Biochemist: The target is LldG, an L-lactate dehydrogenase complex protein from Streptomyces, possibly just one domain of it: MPESCQDDVVNASEQVGELLGSLLGPREVYVRSGVGSVADLPSEIHALARTAQEEWAAHADERIPEPSPTEVADALQVVDVGSSASLLASLATESLVWSGVMLQDQIHARQVAEQIVSRLGNEATWMTNLKLAPGPLKEVASSPVTRHTFDGVIAGANGDVFAVLLQVGDD

The starting binder is a nanobody, numbered sequentially along its chain: QVQLQESGGGLVQPGGSLRLSCAASGTGSPLLLMGWYRQAPGKERELVASITYRGRANYAESVEGRFTISRDNVKNTLYLQMNSLKPEDTAMYYCRDVYSGSWGQGTQVTVSS

Computed backbone of the complex, before any changes:
């Protein structure tokens, strides 16, 4: 049986993963991609949150309960596709903890974000736990998706491929 | 599968009000995130407002302060109260269950003098 359509989805997932992988480096930034749909996003965010929390656990008092996948789903809201590249780039670069601190190069992050959003297409659903408002990300209200003091997530899916970027921090 | 049926659209003058309803059926599970979208002729479908099962609402900037999304989890029904309607609000309005990806068939809202 030909598997060309499934190969196309896997290849697209790998291309998105390579783009997201280029944003790794800062300790605060975590990424995840794969084959999946909007329905998978709360679970995929939860899994990524667990990775971040495990890497940070040696340095934290872990009294805050980890949000469940259902609680993650409740924390998320849909964001317009036209705003998604900007938010993705901002979460990859702007510290949620320290005002004015850039975690990595903004030009690179913006270019990568635009490519990811373009790859998923205009029919993708994008979601964040941030209450969108003008101004620095540090000053934006959020609903928690991790047990970290600060977290911000952006996630998108087009029915075949998903992409997630998570920033965490503790003060 | 989740089935969604919108109602409440119509023709209204600028400054008027309408209330849209969306009845959800075909599931016993809570619908964790629902939304209203709209599509004007020649434009792409855009998010208008969304609301989580626990009642956390989010609005497009163009409608904030004028529209109110709400839901009745007992009746499994989603609402959109639209006040101070403007001609640019003219569109087909769609109900969506975001996590399943299901759409209703839409209800037309026309704001014209």
């Amino acid at each position: 049986m030909p598997e060309s359509c499934q190969d196309d989805v896997v290849n697209a997932s790998e291309q998105v993963g390579e783009l997201l992988g280029s944003l790794l480096g800062p300790r605060e930034v975590y990424v995840r991609s794969g084959v999946g749909s909007v329905a998978d996003l709360p679970s995929e965010i939860h899994a990524l949150a667990r990775t971040a929390q495990e890497e940070w656990a040696a340095h934290a008092d872990e009294r805050i309960p980890e949000p469940s996948p259902t609680e993650v789903a409740d924390a998320l809201q849909v964001v317009d596709v036209g705003s998604s590249a900007s938010l993705l780039a901002s979460l990859a670069t702007e510290s949620l903890v320290w005002s004015g601190v850039m975690l990595q190069d903004q030009i690179h992050a913006r270019q990568v974000a635009e490519q990811i959003v373009s790859r998923l297409g205009n029919e993708a659903t994008w979601m964040t736990n941030l209450k969108l408002a003008p101004g620095p990300l540090k000053e934006v209200a959020s609903s928690p998706v991790t047990r970290h003091t600060f977290d911000g997530v952006i996630a998108g899916a087009n029915g075949d491929v998903f992409a997630v970027l998570l920033q965490v921090g503790d003060d | 599968q989740v089935q969604l049926q919108e109602s409440g659209g119509g023709l209204v003058q600028p400054g008027g009000s309408l209330r849209l309803s969306c009845a959800a059926s075909g599931t016993g599970s809570p619908l964790l995130l629902m939304g209203w979208y709209r599509q004007a002729p020649g434009k792409e479908r855009e998010l208008v407002a969304s609301i989580t099962y626990r009642g956390r609402a989010n609005y497009a900037e163009s409608v904030e302060g004028r529209f109110t999304i709400s839901r009745d989890n007992v009746k499994n029904t989603l609402y959109l109260q639209m006040n101070s309607l403007k001609p640019e609000d003219t569109a087909m309005y769609y109900c969506r269950d975001v996590y399943s990806g299901s759409w209703g068939q839409g209800t037309q809202v026309t704001v014209s003098s």

How does it sit?

Structural biologist: Every structure and outcome here is computed, not measured. In CDR3, the binder's Tyr99 lies against a largely nonpolar target patch of Val38, Ala39, Pro42, Ala73 and Met127, while Arg96 hydrogen bonds to the target's Thr125. The binder's Val98 and framework Leu47 rest on the target's Val78. In CDR2, Thr52 hydrogen bonds to the target's Asp74, Arg54 forms a salt bridge with it, and Asn58 engages the target's Gln77 and Val78 backbone.

Biochemist: Each round alters the incumbent, the best binder so far. What comes of glycine in place of Arg54 and arginine in place of Tyr99?

Structural biologist: The pair is disfavored by the calculation, and no reliable pose emerges. It gives up the salt bridge and puts a charge where the ring met nonpolar target residues. Either could matter.

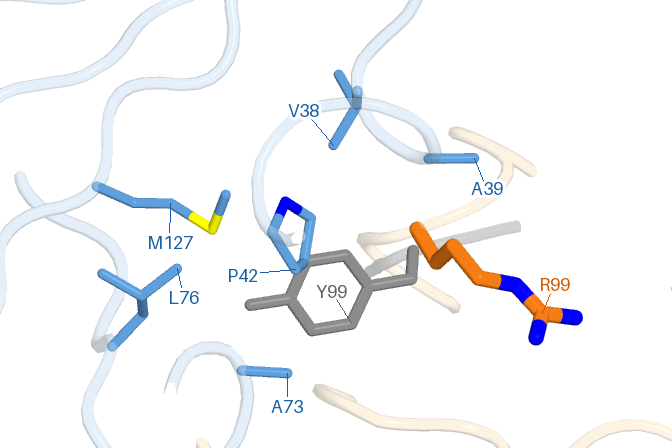
Arginine in place of Tyr99 near the target's Val38, Pro42 and Met127, with the old side chain gray, the new one orange and target residues blue. Here and below, any dashes link polar atoms that lie close in one sampled model; only those that persist from model to model count as bonds in the text.

Biochemist: And lysine in place of Thr52, threonine in place of Ala57 and tyrosine in place of Asn58?

Structural biologist: That is computed to be unfavorable, with no dependable placement. Lysine might seem to suit the target's Asp74, but could be too long to reproduce threonine's close hydrogen bond. Asn58's bonding amide goes too, so the cause is unresolved.

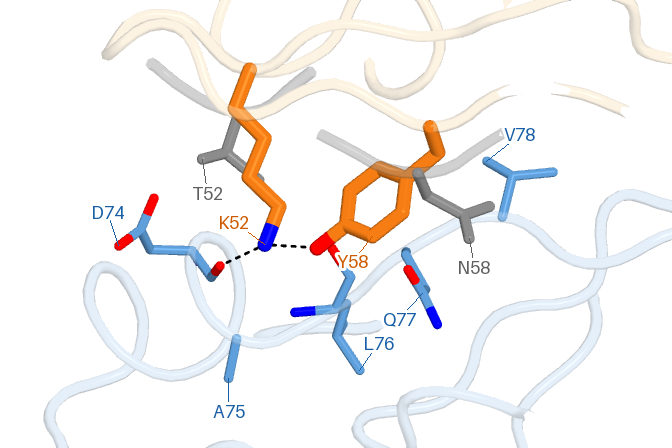
Lysine in place of Thr52 and tyrosine in place of Asn58, with the target's Asp74, Gln77 and Val78.

Biochemist: What about glycine in place of Arg54 with tyrosine in place of Arg56?

Structural biologist: The calculation strongly favors this, and it becomes the incumbent. Arg56 only grazed the target, whereas Tyr56 packs against the target's Gln77 and bonds to it through the binder's backbone. The binder's Leu33 and Ser50 also reach Gln77. Gly54 makes no lasting contact, so the salt bridge appears dispensable.

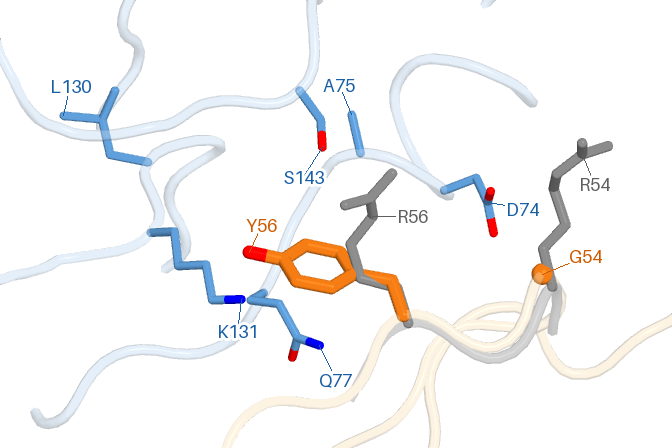
Tyrosine in place of Arg56 and glycine in place of Arg54, with the target's Asp74, Gln77 and Lys131.

Biochemist: Next come leucine in place of Met34, arginine in place of Tyr56 and isoleucine in place of Val98.

Structural biologist: Together they are strongly disfavored. Arg56 hydrogen bonds to the target backbone from Asp74 to Leu76, but the binder's positions 33, 50 and 56 lose hold of the target's Gln77. Ile98 still covers the target's Val78, and position 34 stays off the interface. I suspect the loss of the ring, although it is not isolated.

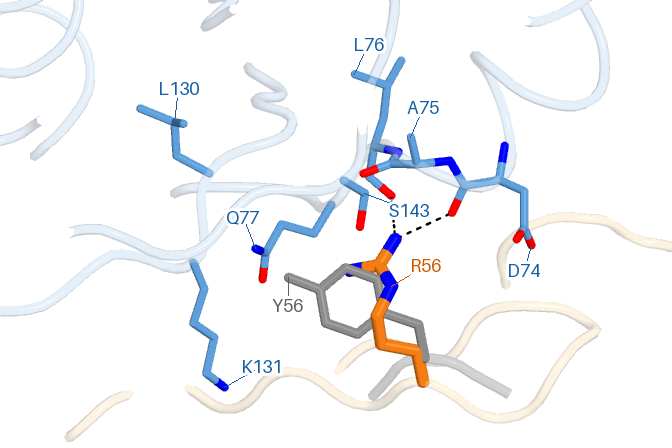
Arginine in place of Tyr56, with the target's Asp74, Ala75, Leu76 and Gln77.

Biochemist: How about aspartate in place of Tyr56, glutamine in place of Asn58 and glutamate in place of Arg96?

Structural biologist: They are computed to be very unfavorable, and the pose is uncertain. Both replaced CDR2 residues lay against the target's Gln77, and Arg96 bonded to its Thr125. Added negative charge may also suit this acidic target poorly.

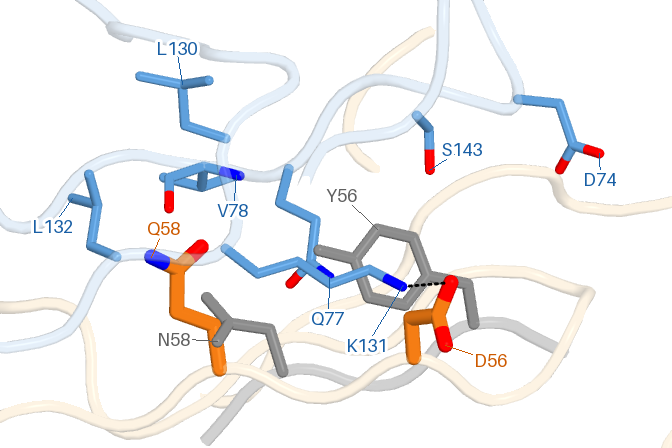
Aspartate in place of Tyr56 and glutamine in place of Asn58, with the target's Asp74, Gln77 and Lys131.

Biochemist: Suppose we have valine in place of Ala57, leucine in place of Asn58 and tryptophan in place of Tyr99.

Structural biologist: The calculation disfavors that heavily and cannot settle on a pose. Tryptophan may be too bulky where tyrosine fitted among the target's Val38, Pro42, Ala73 and Met127, and leucine offers no polar group to the target's Gln77. Ala57 was only at the margin.

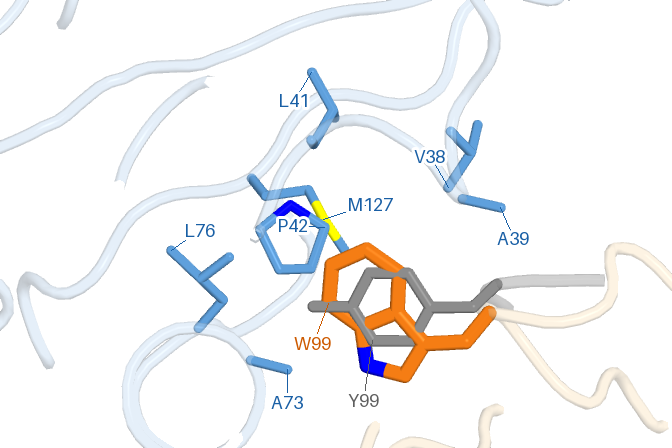
Tryptophan in place of Tyr99, with the target's Val38, Pro42, Ala73 and Met127.

Biochemist: And leucine in place of Met34, isoleucine in place of Val98 and methionine in place of Tyr99?

Structural biologist: This set is computed to be favorable and is carried forward. Met99 gives up tyrosine's bond to the target's Ala73 backbone but packs on its Val38, Ala39, Pro42 and Met127, with a backbone-to-backbone bond to Ala39. A flexible nonpolar chain plausibly molds to that patch. Ile98 keeps the target's Val78, and Leu34 stays clear.

Elsewhere, the binder's Leu33 shifts to the target's Met127 and Tyr56 to its Asp74, and both, along with Ser50, release Gln77. Leu34 and Ile98 also appeared in a disfavored design, which hints at Met99 without proving it.

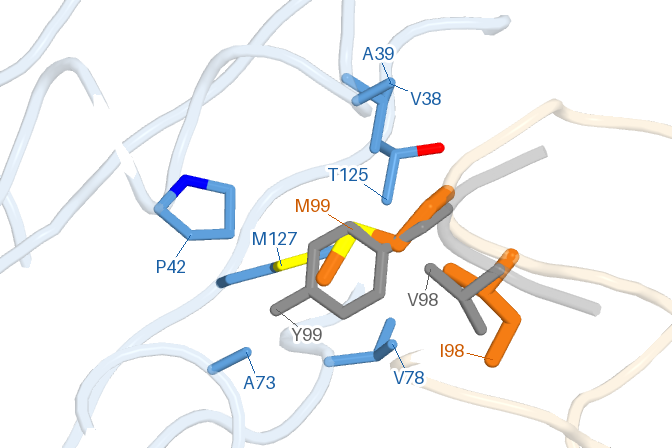
Methionine in place of Tyr99 and isoleucine in place of Val98, with the target's Ala39, Pro42, Val78 and Met127.

Biochemist: What happens with arginine in place of Gly54, arginine in place of Tyr56 and tyrosine in place of Met99?

Structural biologist: Restoring those starting residues is strongly disfavored, leaving no trustworthy pose. In the incumbent, the Gly54 backbone now bonds to the target's Asp74, with Tyr56 packed alongside. Long arginines might disrupt that close approach, and methionine's fit is lost as well.

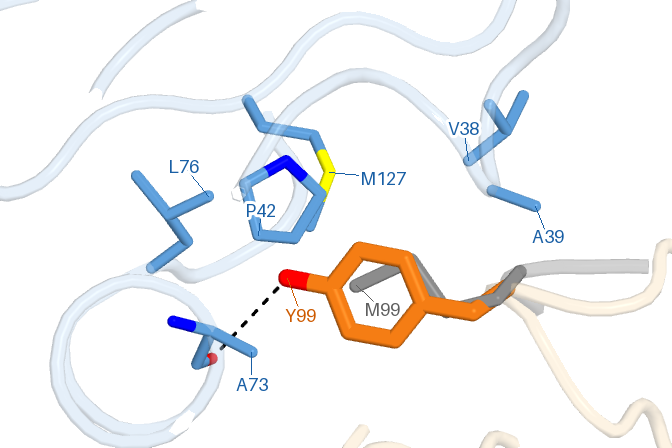
Tyrosine in place of Met99, with the target's Val38, Ala39, Pro42 and Met127.

Biochemist: Then take methionine in place of Leu33, histidine in place of Asn58 and serine in place of Arg96.

Structural biologist: The calculation favors these by a wide margin, giving a new incumbent. Met33 keeps the target's Met127 and also reaches its Leu76, perhaps because the chain is longer and unbranched. His58 packs on the target's Gln77, as asparagine did. Arg96 was by now only brushing the target's Thr125, and Ser96 makes no stable contact. The added nonpolar packing may help, but the credit is shared.

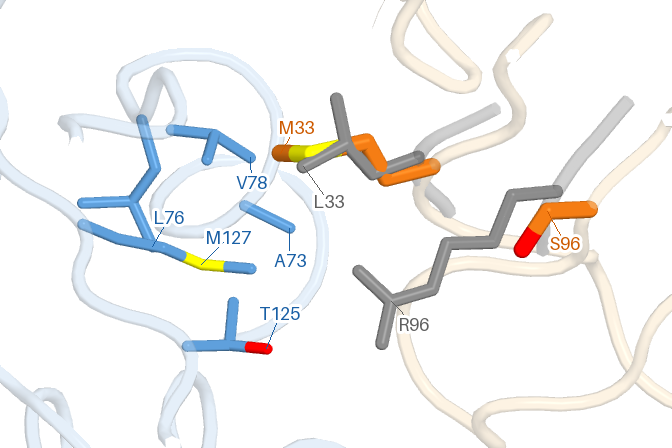
Methionine in place of Leu33 and serine in place of Arg96, with the target's Leu76, Thr125 and Met127.

Biochemist: What of threonine in place of Leu32 and leucine in place of Met33?

Structural biologist: That is computed to be highly unfavorable, with no convincing pose. Leu32 was resting on Thr70 and Ala73 in a target helix. Threonine is smaller and more polar, and leucine at 33 did not reach the target's Leu76 before, so CDR1 probably loses packing.

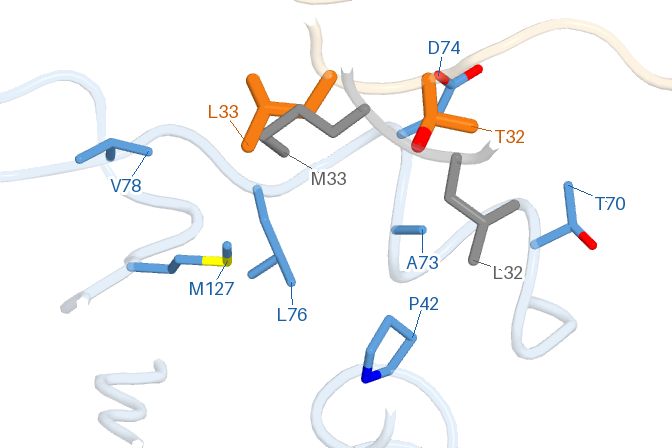
Leucine in place of Met33 and threonine in place of Leu32, with the target's Thr70, Ala73, Leu76 and Met127.

Biochemist: And phenylalanine in place of Met33, aspartate in place of Thr52 and lysine in place of Tyr56?

Structural biologist: Those are sharply disfavored, and the binder cannot be placed reliably. Aspartate would put a negative charge beside the target's Asp74, where threonine made a hydrogen bond. Lysine removes the ring packed there, and rigid phenylalanine may not fit methionine's space.

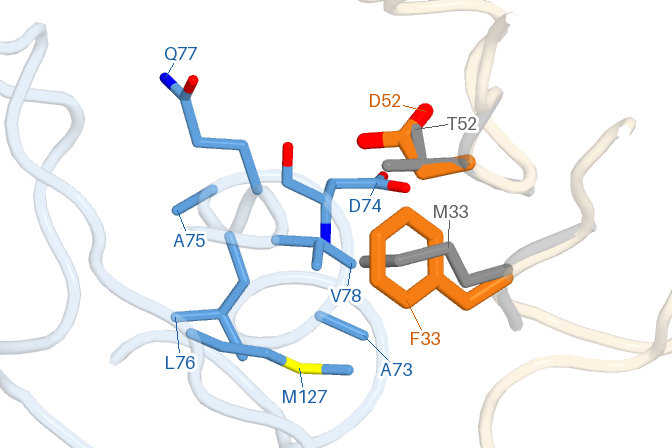
Phenylalanine in place of Met33 and aspartate in place of Thr52, laid onto the earlier design's pose, with the target's Asp74, Leu76 and Met127.

Biochemist: Consider arginine in place of Leu32, tryptophan in place of Ile98 and tyrosine in place of Met99.

Structural biologist: The combination is computed to be very unfavorable, and its pose is doubtful. Aliphatic side chains that packed on the target's Ala73, Val78 and Pro42 give way to a charge and large rings. Crowding is plausible, though tyrosine was accommodated at 99 earlier.

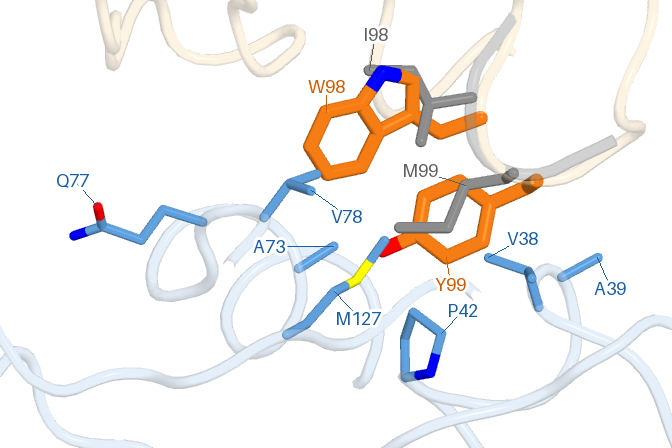
Tyrosine in place of Met99 and tryptophan in place of Ile98, laid onto the earlier design's pose, with the target's Pro42, Val78 and Met127.

Biochemist: How do glutamine in place of Leu32, leucine in place of Tyr53 and alanine in place of Gly54 fare?

Structural biologist: The calculation disfavors them. Gln32 keeps the target's Ala73 but loses its Thr70, and the binder's Met99 slips off the target's Pro42. Tyr53 had hardly any contact; now the backbones of both Leu53 and Ala54 bond to the target's Asp74, and Ala54 packs on it. Those gains apparently do not offset the lost packing.

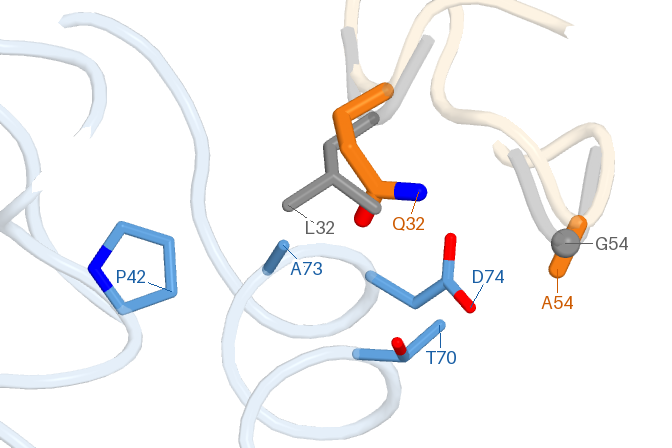
Glutamine in place of Leu32 and alanine in place of Gly54, with the target's Thr70, Ala73 and Asp74.

Biochemist: And phenylalanine in place of Leu32, threonine in place of Gly54 and valine in place of Tyr56?

Structural biologist: They are strongly disfavored. Phe32 keeps leucine's partners, Thr54 adds packing and a side-chain bond to the target's Asp74, and the binder's His58 gains a bond to the target's Gln77. But Val56 falls out of contact, and the binder's Met99 loses the target's Val38 and Ala39. Again, extra hydrogen bonds seem a poor trade for packing.

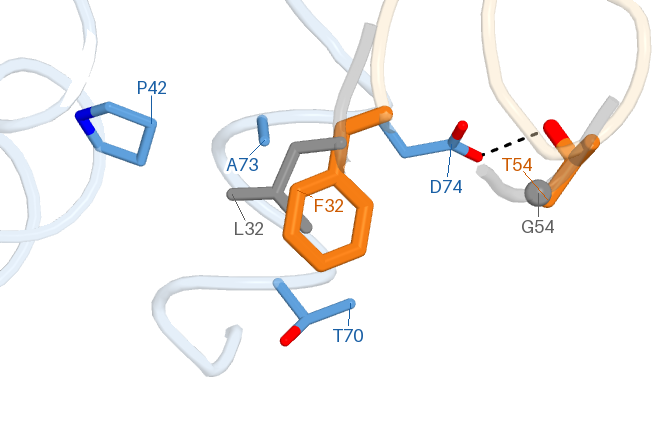
Phenylalanine in place of Leu32 and threonine in place of Gly54, with the target's Thr70, Ala73 and Asp74.

Biochemist: What about leucine in place of Met33, arginine in place of Gly54 and leucine in place of His58?

Structural biologist: That is computed to be deeply unfavorable, with no secure pose. It risks the binder's reach to the target's Leu76, adds bulk beside its Asp74 and removes a polar neighbor of its Gln77. Their effects cannot be separated.

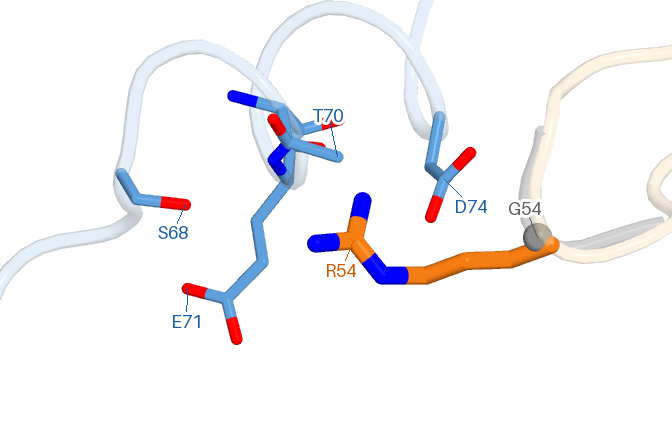
Arginine in place of Gly54, laid onto the earlier design's pose, with the target's Thr70, Glu71 and Asp74.

Biochemist: Which design stands as the best overall?

Structural biologist: The one carrying Met33, Leu34, Gly54, Tyr56, His58, Ser96, Ile98 and Met99. The calculation strongly favors it over the start and is confident of its interface: QVQLQESGGGLVQPGGSLRLSCAASGTGSPLLMLGWYRQAPGKERELVASITYGGYAHYAESVEGRFTISRDNVKNTLYLQMNSLKPEDTAMYYCSDIMSGSWGQGTQVTVSS

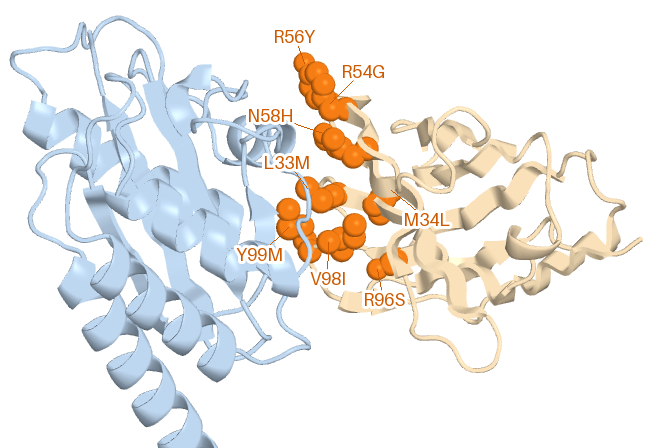
The whole final complex, with the target pale blue, the binder pale orange and side chains that differ from the start as orange spheres.

Biochemist: So what does this target want from a binder?

Structural biologist: The predictions favor well-fitted nonpolar packing. That means flexible methionine at binder position 99 for the target's Val38, Ala39, Pro42 and Met127, and at 33 for its Leu76 and Met127. It also means leucine at 32 for the target's Thr70 and Ala73, and aliphatic residues at 47 and 98 for its Val78.

Around the target's Asp74, they favor a small hydrogen-bonding threonine at binder position 52, glycine at 54 and a tyrosine ring at 56, with polar histidine at 58 beside the target's Gln77.

They argue against introducing charges at 32, 52, 56 or 99, tryptophan at 98 or 99, and hydrogen bonds gained at the expense of packing. Since the replacements always came in groups, each single-position preference remains an inference.